# Side-chain changes in a minibinder against an ERCC4 domain-containing protein

The target was an ERCC4 domain-containing protein from Eubacteriales, and the sequence used may represent one domain of it. Its binding site combined a stretch of loop, which presented both side chains and backbone groups, with hydrophobic residues from helices near the two ends of the chain.

Target sequence: MKSYKFDIESIKKLTKQMVVLIDTREKRNEHILSYFDKQGITYRKEKLDFGDYTFLLPSAATGQGDIYFHDSIVIERKASLEELSGNLAQKRQQFEAEFLKARNAGAKIYLMVEDMGGYSSIISHKYNTQLTPVSFMSSLKTWESRFGCNVQFIDSQYSGYFIYSTFSYFCREVLK

The starting design was a helical minibinder of 63 residues: MTREELKAAMAAKVQRQVAAVKARGPESPEGRSEVARILLRLLKFMLAYERGNDARARALYRQ

Computed backbone of the complex, before any changes:
Amino acid sequence: MKSYKFDIESIKKLTKQMVVLIDTREKRNEHILSYFDKQGITYRKEKLDFGDYTFLLPSAATGQGDIYFHDSIVIERKASLEELSGNLAQKRQQFEAEFLKARNAGAKIYLMVEDMGGYSSIISHKYNTQLTPVSFMSSLKTWESRFGCNVQFIDSQYSGYFIYSTFSYFCREVLK
Amino acid sequence: MTREELKAAMAAKVQRQVAAVKARGPESPEGRSEVARILLRLLKFMLAYERGNDARARALYRQ
């Protein structure tokens, strides 16, 4: 049956029409918006109950109505290890409540950390907070196990690519 | 049921389901998520219908 050829192309065409949703509280993301603008990726700001980024398929593409993927996939951005450290220590209850909301929705959760060193930076205490490397790593491993979150350490110049490629391939798999 | 009747029945079913969600109260994240799941099932139905996969289209309708 040749439906795979038509199905794949229809899925790709629909996926390219996605609108990236950016939480209204997300700040200092001009490098991400610049990437989206350069690639012709549509985005808009909208209040999200959890996560900083998700997407929808707009009614113009679906022919029915907007299809929100907020309960299916979200990306939480941390611009630095200092920000993440604060969330895991001083703001732990609020940070945990957010991830509980995402887990209860059944959403796939990415924790995108804009730090090139990753584990190397954390284990060697290359961050300006008092959270110890052991406590930092144990908290991250707890988050991974408790919430099933995918922790990614990336160079911030690739954050826009990470967001869009993650959503694009997720969307393709869901539409199959 | 014919293919065209199935398509019309699915559209009507989805419209009733979306209306029922909206009738329960003001828009909420939970309500938007429920509507999104309903519309995703419709979209999958339409893709299966256009592929000629009648078995999958009927299974999606019965959900």
């Amino acid at each position: 049956m040749k439906s795979y050829k038509f199905d794949i192309e229809s899925i790709k065409k629909l996926t390219k029409q996605m609108v990236v949703l950016i939480d209204t509280r997300e700040k200092r993301n001009e490098h991400i918006l610049s990437y989206f603008d350069k690639q012709g990726i549509t985005y808009r700001k909208e209040k999200l109950d959890f996560g900083d980024y998700t997407f929808l398929l707009p009614s113009a593409a679906t022919g029915q109505g907007d299809i929100y993927f907020h309960d299916s996939i979200v990306i939480e951005r941390k611009a630095s290890l200092e920000e993440l450290s604060g969330n895991l220590a001083q703001k732990r209850q609020q940070f945990e409540a957010e991830f509980l909301k995402a887990r209860n929705a059944g959403a796939k959760i990415y924790l995108m950390v804009e730090d090139m060193g990753g584990y190397s930076s954390i284990i060697s205490h290359k961050y300006n907070t008092q959270l110890t490397p052991v406590s930092f790593m144990s908290s991250l491993k707890t988050w991974e196990s408790r919430f099933g979150c995918n922790v990614q350490f990336i160079d911030s110049q690739y954050s826009g690519y990470f967001i869009y490629s993650t959503f694009s391939y997720f969307c393709r798999e869901v539409l199959k | 049921m014919t293919r065209e009747e199935l398509k019309a029945a699915m559209a009507a079913k989805v419209q009733r389901q979306v209306a029922a969600v909206k009738a329960r109260g003001p828009e909420s994240p939970e309500g938007r998520s429920e509507v999104a799941r309903i519309l995703l099932r419709l979209l999958k139905f339409m893709l299966a219908y256009e592929r000629g996969n009648d078995a999958r289209a009927r299974a999606l309708y019965r959900q």

None of the binders described here was made or assayed, and all structures and effects on binding are computed predictions.

The starting design met the target through its second helix. Binder residues Arg32, Ala36 and Leu39 lay along the target loop around Ile67 and Tyr68, while Leu40, Leu43 and Leu47 covered a hydrophobic patch that included the target's Leu14, Val174 and Leu175. Each variant was built on the running best, initially this design, and compared with it.

## The middle of the binding helix

Changing binder Lys44 to Trp lowered the predicted affinity. The lysine had rested against target Val174 and hydrogen bonded to its backbone, whereas the tryptophan variant could not be placed reliably on the target. A flexible amine is well suited to reaching a backbone carbonyl near the end of a helix, and a rigid indole probably could not take over that role. The starting design was retained.

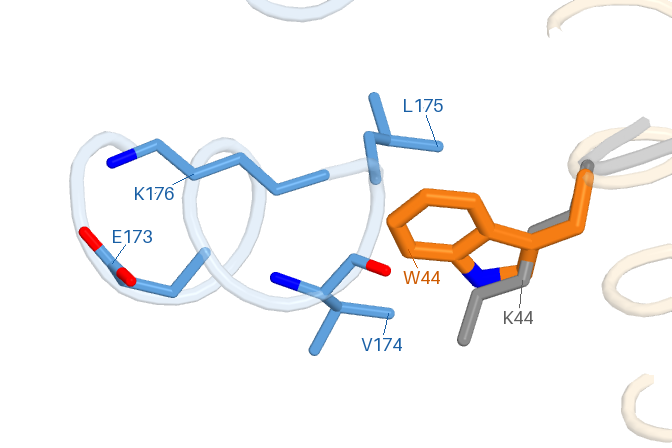
Lys44 to Trp is overlaid on the earlier pose, with the old side chain in gray, the new one in orange and target Glu173, Val174, Leu175 and Lys176 in blue. Only one of the repeated predictions is pictured each time, with dashes for its possible hydrogen bonds; only those that persist from model to model count as bonds in the text.

A variant combining Ala36 to Glu, Leu40 to Asp and Arg56 to Leu scored below the running best and was set aside. Binder Ala36 had sat against target Ile67 and Tyr68, and Leu40 against Val174, while Arg56, in the third helix, had only grazed target Lys176. No dependable binding geometry emerged for the variant. Burying carboxylates against a largely nonpolar surface was a plausible cause, although the effects of the three changes could not be separated.

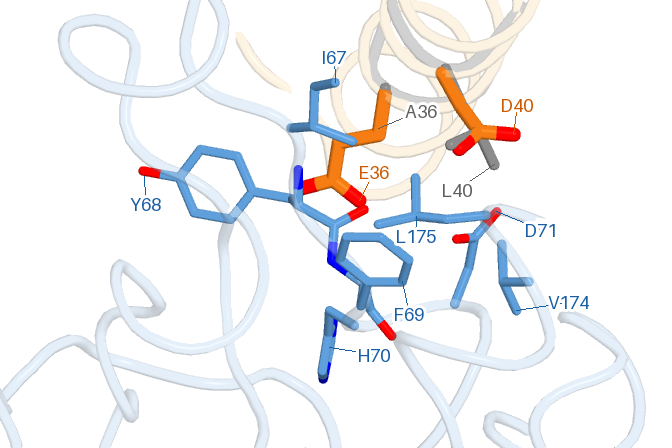
Leu40 to Asp and Ala36 to Glu are superimposed on the earlier pose near target Ile67, Tyr68, Phe69 and Val174.

With Ala36 to Ile alone, predicted affinity fell. The alanine's methyl group had fitted against target Ile67 and Tyr68, but with isoleucine the binder's placement became uncertain. The helix probably ran too close to the loop here to admit a branched side chain, even a hydrophobic one, and the change was dropped.

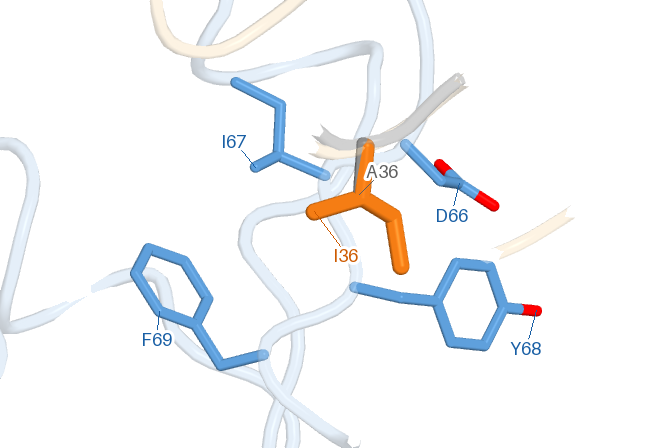
Ala36 to Ile is laid onto the earlier pose beside target Asp66, Ile67, Tyr68 and Phe69.

The change of Ala36 to Ser scored far above the running best. Serine kept the packing against target Ile67 and Tyr68 and added a hydrogen bond to the Tyr68 backbone. Nearby, binder Arg32 came against target His70, binder Ser33 hydrogen bonded to the same histidine, and binder Leu39 reached target Gln64. Loops often leave backbone groups available for pairing, and serine appeared small enough to fit the gap while supplying a hydroxyl to such a group. This variant became the running best.

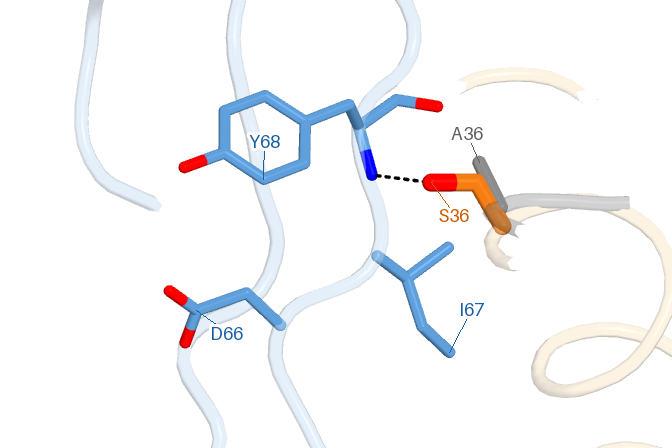
Ala36 to Ser is shown with target Asp66, Ile67 and Tyr68.

Predicted affinity fell sharply when binder Leu40 was changed to His. In the Ser36 design, the leucine sat among target Ile67, Phe69 and Val174, and the histidine variant gave no trustworthy model of the complex. A polar imidazole ring was probably a poor match for this nonpolar pocket, so leucine stayed.

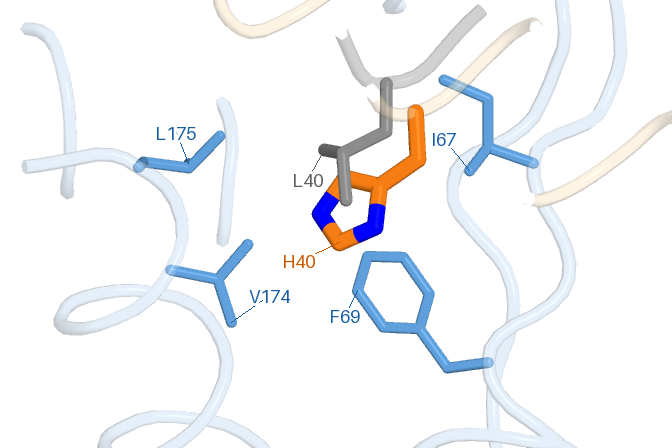
Leu40 to His appears among target Ile67, Phe69, Val174 and Leu175.

Leu40 to Tyr scored far below the running best. The tyrosine contacted target Ile67, Phe69 and Leu175 and hydrogen bonded to the backbone of Val174, but the binder shifted. Its Arg32 and Ser33 lost their contacts with target His70, and Ser33 also left Asp71. The larger ring seemed to fit only by displacing the helix, a cost that the new hydrogen bond did not repay. The change was not kept.

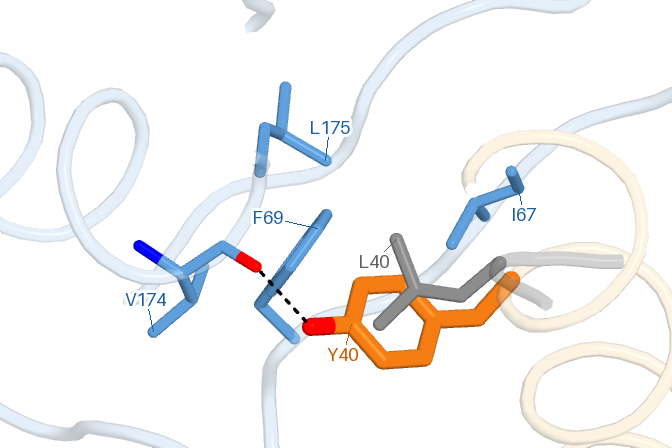
Leu40 to Tyr is drawn with target Ile67, Phe69, Val174 and Leu175.

Together, Arg37 to Pro, Leu40 to Ile and Lys44 to Met lowered the predicted affinity. The binder adopted a different pose. Where its Arg37 had brushed target Asp71, Pro37 lay against Thr62. Binder residue 40 moved from its pocket to target Leu14, Leu57, Ala61 and Thr62, and Met44 rested on target Ile67 in place of the lysine's hydrogen bond to Val174. Proline within a helix may have contributed by distorting it, but no change was isolated. The Ser36 design remained the running best.

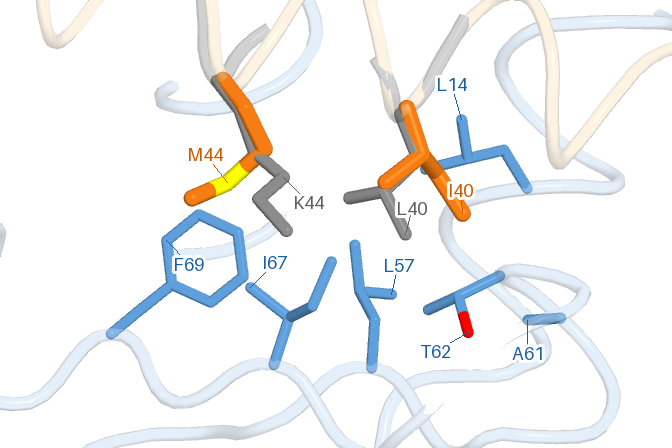
Leu40 to Ile and Lys44 to Met are shown near target Leu14, Leu57, Ala61, Thr62 and Ile67, with the old binder laid onto the new pose.

## The rim and the hydrophobic face

Changing binder Arg32 to Val left the predicted affinity about level. Valine preserved the packing against target Tyr68 and His70 but gave up the arginine's salt bridge with target Glu46. That ion pair apparently contributed little overall, as is common where water competes for the charges. Arg32 was carried forward.

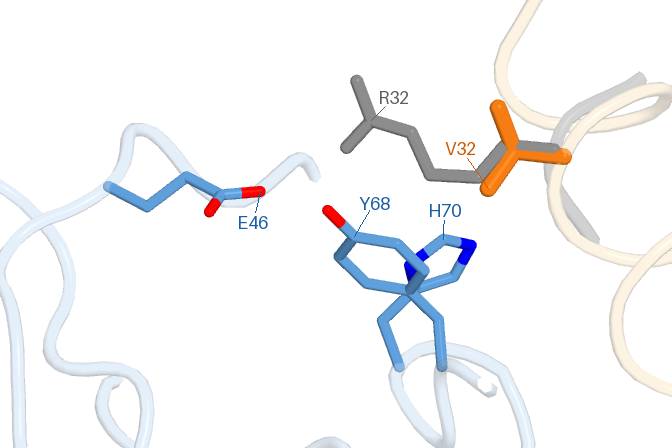
Arg32 to Val is shown beside target Glu46, Tyr68 and His70.

The variant carrying Pro29 to Ala, Leu42 to Val and Lys44 to Glu scored far below the running best and was discarded. Binder residue 29 still made only glancing contact, and Val42 still met target Gln64. Glu44, however, lost the hydrogen bond to the backbone of target Val174. Farther along, binder Arg51 lost its salt bridge with target Asp7, although binder Met46 gained contact with Tyr4. A carboxylate cannot donate a hydrogen bond to a carbonyl, which made position 44 a plausible but unproven source of the loss.

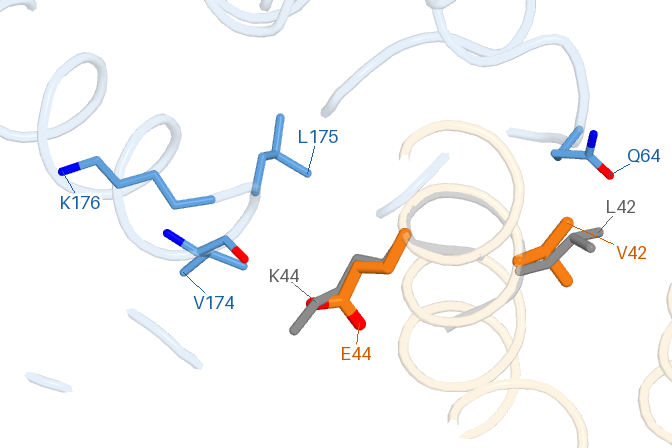
Leu42 to Val and Lys44 to Glu appear with target Gln64, Val174, Leu175 and Lys176.

A large fall in predicted affinity followed the combination of Leu39 to Ile, Leu40 to Tyr and Leu47 to Glu. These binder leucines had spanned the target surface from Gln64 and Ile67 to Leu14 and Leu175, and without them the model settled on no reliable arrangement. Tyr40 had already been costly alone, and Glu47 probably added a penalty by bringing charge to a hydrophobic patch. The effect of Ile39 could not be judged, and none of the changes was kept.

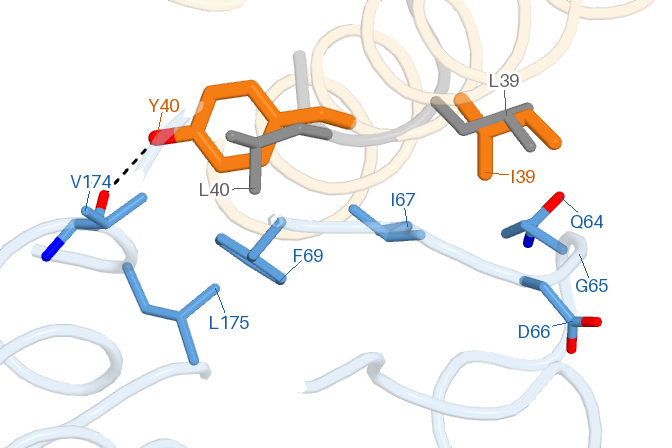
Leu39 to Ile and Leu40 to Tyr are drawn near target Gln64, Gly65, Ile67, Phe69 and Val174.

Leu42 to Arg scored about the same as the running best. Like the leucine, the arginine lay against target Gln64, and the backbone of binder Leu39 gained a hydrogen bond to that glutamine. Position 42 seemed exposed enough to accept a long, charged side chain, but with no clear benefit the running best stayed as it was.

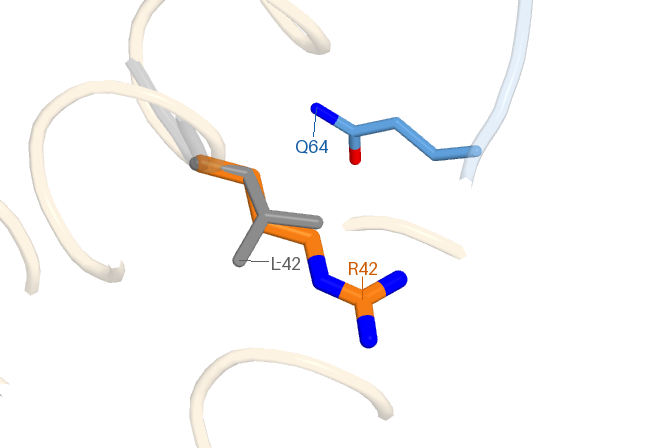
Leu42 to Arg is shown next to target Gln64.

When binder Leu40 was changed to Phe, predicted affinity fell steeply. The ring kept the leucine's contacts with target Ile67, Phe69 and Val174 and added Leu175. On either side, however, binder Arg32 parted from target His70 and binder Leu47 from target Leu14. Because phenylalanine is nonpolar, polarity alone could not account for the results at position 40. The histidine, tyrosine and phenylalanine variants together suggested a pocket shaped for leucine and poorly suited to flat rings. Leu40 was retained.

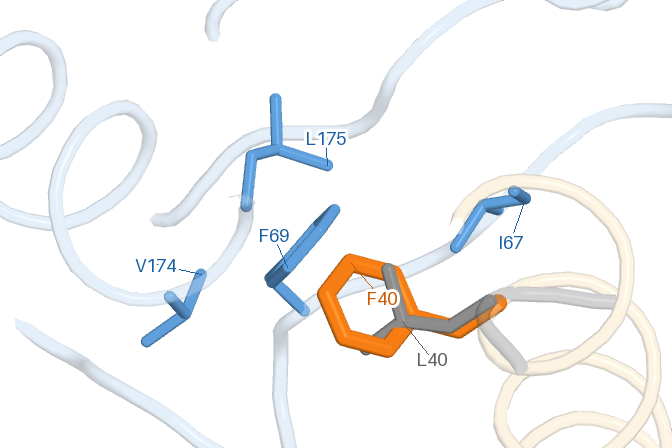
Leu40 to Phe is shown among target Ile67, Phe69, Val174 and Leu175.

Leu43 to Phe scored far below the running best and was not adopted. Binder Leu43 had bridged target Leu14, Thr62, Ile67 and Leu175, whereas phenylalanine reached only Leu14 and Leu175. Binder Arg32, Ser33 and Leu47 also lost packing contacts. The ring was probably too bulky for the junction between the target's loop and helices, so that a larger side chain ended up engaging less of the site.

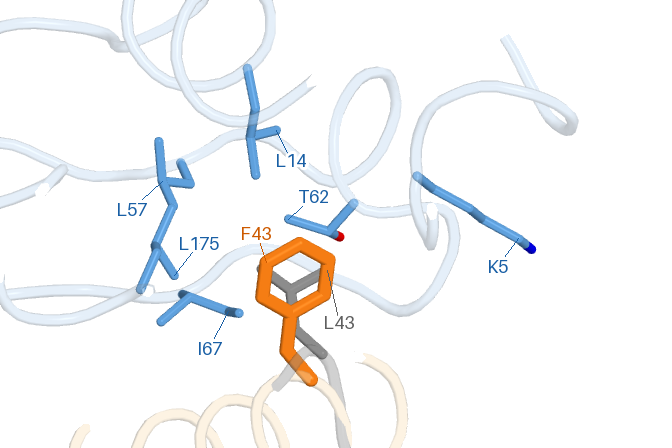
Leu43 to Phe appears with target Leu14, Leu57, Thr62, Ile67 and Leu175.

Changing binder Leu39 to Glu brought a fall in predicted affinity. The leucine had lain across target Gln64, Gly65 and Ile67. Glutamate kept only the packing against Ile67, along with a new hydrogen bond from its backbone to Gln64, and binder Arg32 and Leu47 lost contact with target His70 and Leu14, respectively. A negative charge may have been unwelcome so close to Ile67, and the change was rejected.

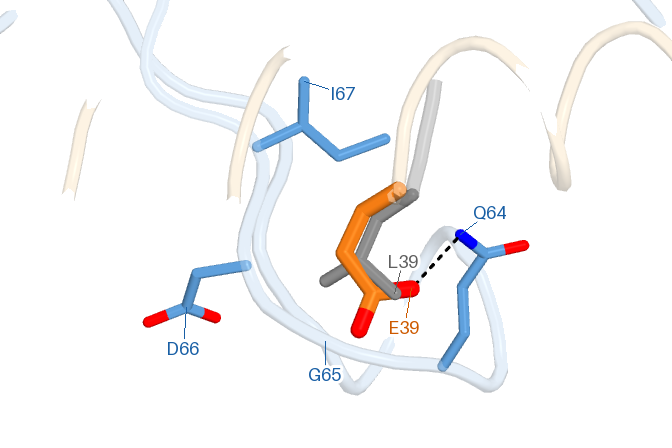
Leu39 to Glu is drawn against target Gln64, Gly65, Asp66 and Ile67.

With Leu39 to Thr, predicted affinity was essentially unchanged. Threonine covered target Gln64, Gly65 and Ile67 as leucine had. Binder Lys44 gained a hydrogen bond to the backbone of target Lys176, while binder Leu40, Leu43 and Leu47 each lost some packing. Position 39 thus appeared able to take a smaller, uncharged side chain that still covered the loop. The running best kept Leu39.

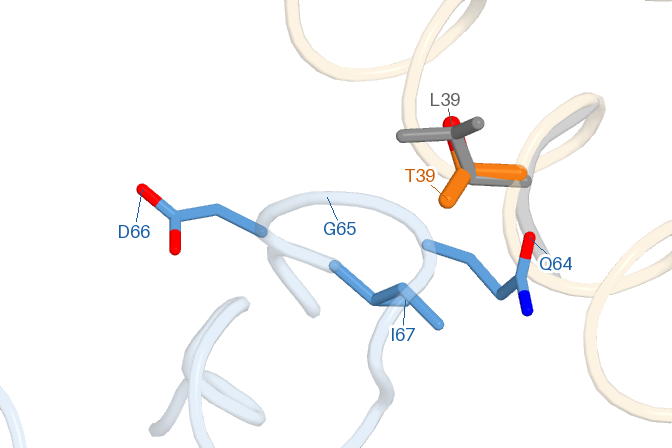
Leu39 to Thr is shown alongside target Gln64, Gly65, Asp66 and Ile67.

## The ends and flank of the binding helix

The Leu47 to Phe variant scored below the running best. Binder Leu47 had contacted target Leu14 and Leu175, and the ring extended this to Phe6, Ser10 and Ile11. Binder Met46 and Glu50 also came against target Phe6. However, binder Arg51 lost its packing and salt bridge with target Asp7, and binder Arg32 left His70. The broader hydrophobic contact apparently did not offset the disturbance around it, so leucine was kept.

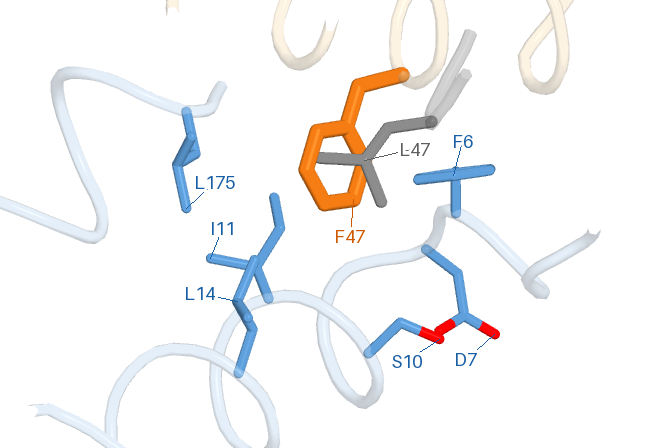
Leu47 to Phe appears with target Phe6, Asp7, Ser10, Ile11, Leu14 and Leu175.

Predicted affinity rose when binder Pro29 was changed to Phe. At the start of the second helix, the proline had only skimmed target Asp49 and His70. Phenylalanine lay against target Asp49, Phe50, His70 and Asp71, and its backbone hydrogen bonded to His70. Binder Arg32 and Ser33 gave up packing against His70 and Asp71, respectively. Here an aromatic ring probably filled vacant space, whereas at positions 40, 43 and 47 it had replaced a leucine that already fitted. The variant, with Phe29 and Ser36, became the running best.

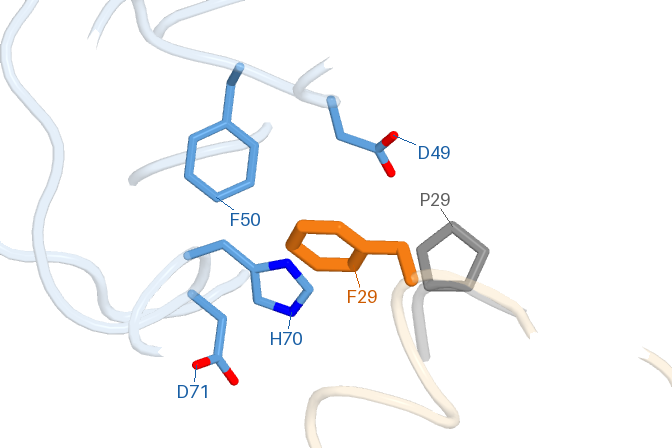
Pro29 to Phe is shown with target Asp49, Phe50, His70 and Asp71.

A variant combining Ala11 to Leu, Leu42 to Tyr and Asn53 to Asp scored above the running best. Leu11, in the binder's first helix, reached target Gln64 where alanine had made no lasting contact, and Tyr42 maintained the packing against that glutamine. Binder residue 53, in a loop, had no stable contact before or after. Elsewhere, binder Glu50 formed a salt bridge and a backbone hydrogen bond with target Lys2, binder Ser33 returned to target Asp71, and binder Glu30 no longer sat close to the like-charged target Asp49. Fuller packing around Gln64 and better charge pairing may both have helped, but no single change could be credited. All three were carried forward.

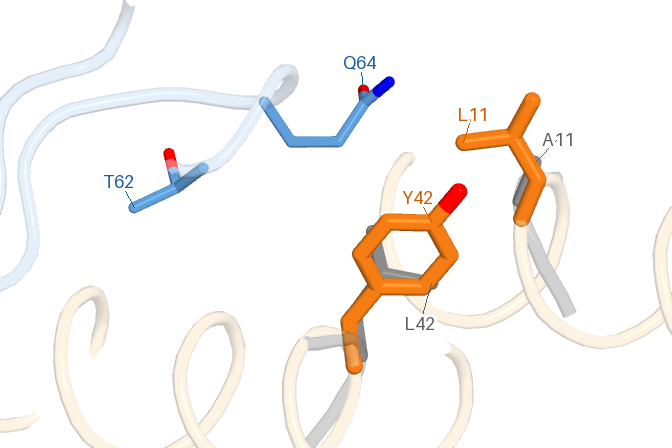
Leu42 to Tyr and Ala11 to Leu are drawn near target Thr62 and Gln64.

Introducing Phe29 to Met, Leu39 to Gln and Glu50 to Lys together lowered the predicted affinity. Met29 kept contact with target Asp49 and His70 but lost Phe50 and Asp71, while Gln39 covered the same loop residues as leucine. Lys50 lost the glutamate's interactions with target Lys2 and merely grazed Phe6, and the backbone hydrogen bond between binder Arg51 and target Lys2 also disappeared. Reduced packing at one end of the helix and charge reversal at the other were both plausible causes. The variant was set aside.

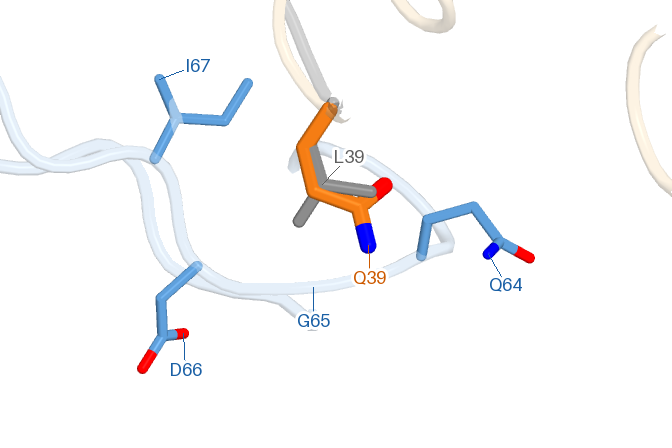
Leu39 to Gln is shown beside target Gln64, Gly65, Asp66 and Ile67.

## The interface as a whole

The best design overall carried Ala11 to Leu, Pro29 to Phe, Ala36 to Ser, Leu42 to Tyr and Asn53 to Asp. It scored far above the starting design, and its interface was predicted with confidence.

Final sequence: MTREELKAAMLAKVQRQVAAVKARGPESFEGRSEVSRILLRYLKFMLAYERGDDARARALYRQ

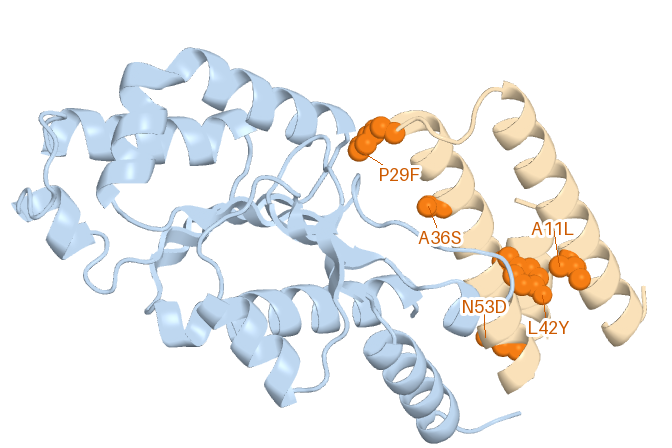
The whole final complex is shown with the target in pale blue, the binder in pale orange and the side chains that differ from the start as orange spheres.

The predictions favored a helix with leucines at binder positions 40, 43 and 47, set against the patch formed by target Leu14, Ile67, Phe69, Val174 and Leu175. At binder position 36 they favored a small side chain able to hydrogen bond to the backbone of target Tyr68, and serine there gave the largest gain. At binder position 29 they favored an aromatic ring reaching target Phe50 and His70.

Around this core, the preferred design paired binder Lys44 with the backbone of target Val174, Glu50 with target Lys2 and Arg51 with target Asp7, although the support for the latter two pairs was indirect. Binder positions 32, 39 and 42 were more permissive, tolerating valine, threonine and arginine, respectively. Leu11 and Tyr42, both against target Gln64, were favored only as part of a combined change.

The predictions argued against aromatic rings in place of the core leucines, bulk at position 36, tryptophan at 44 and glutamate at 39. Combined variants also cast doubt on acidic residues at 36, 40, 44 and 47 and on proline in the middle of the helix. Added contacts tended to accompany higher predicted affinity when they used open surface or an available backbone group, and lower predicted affinity when they came from enlarging a core side chain that already fitted.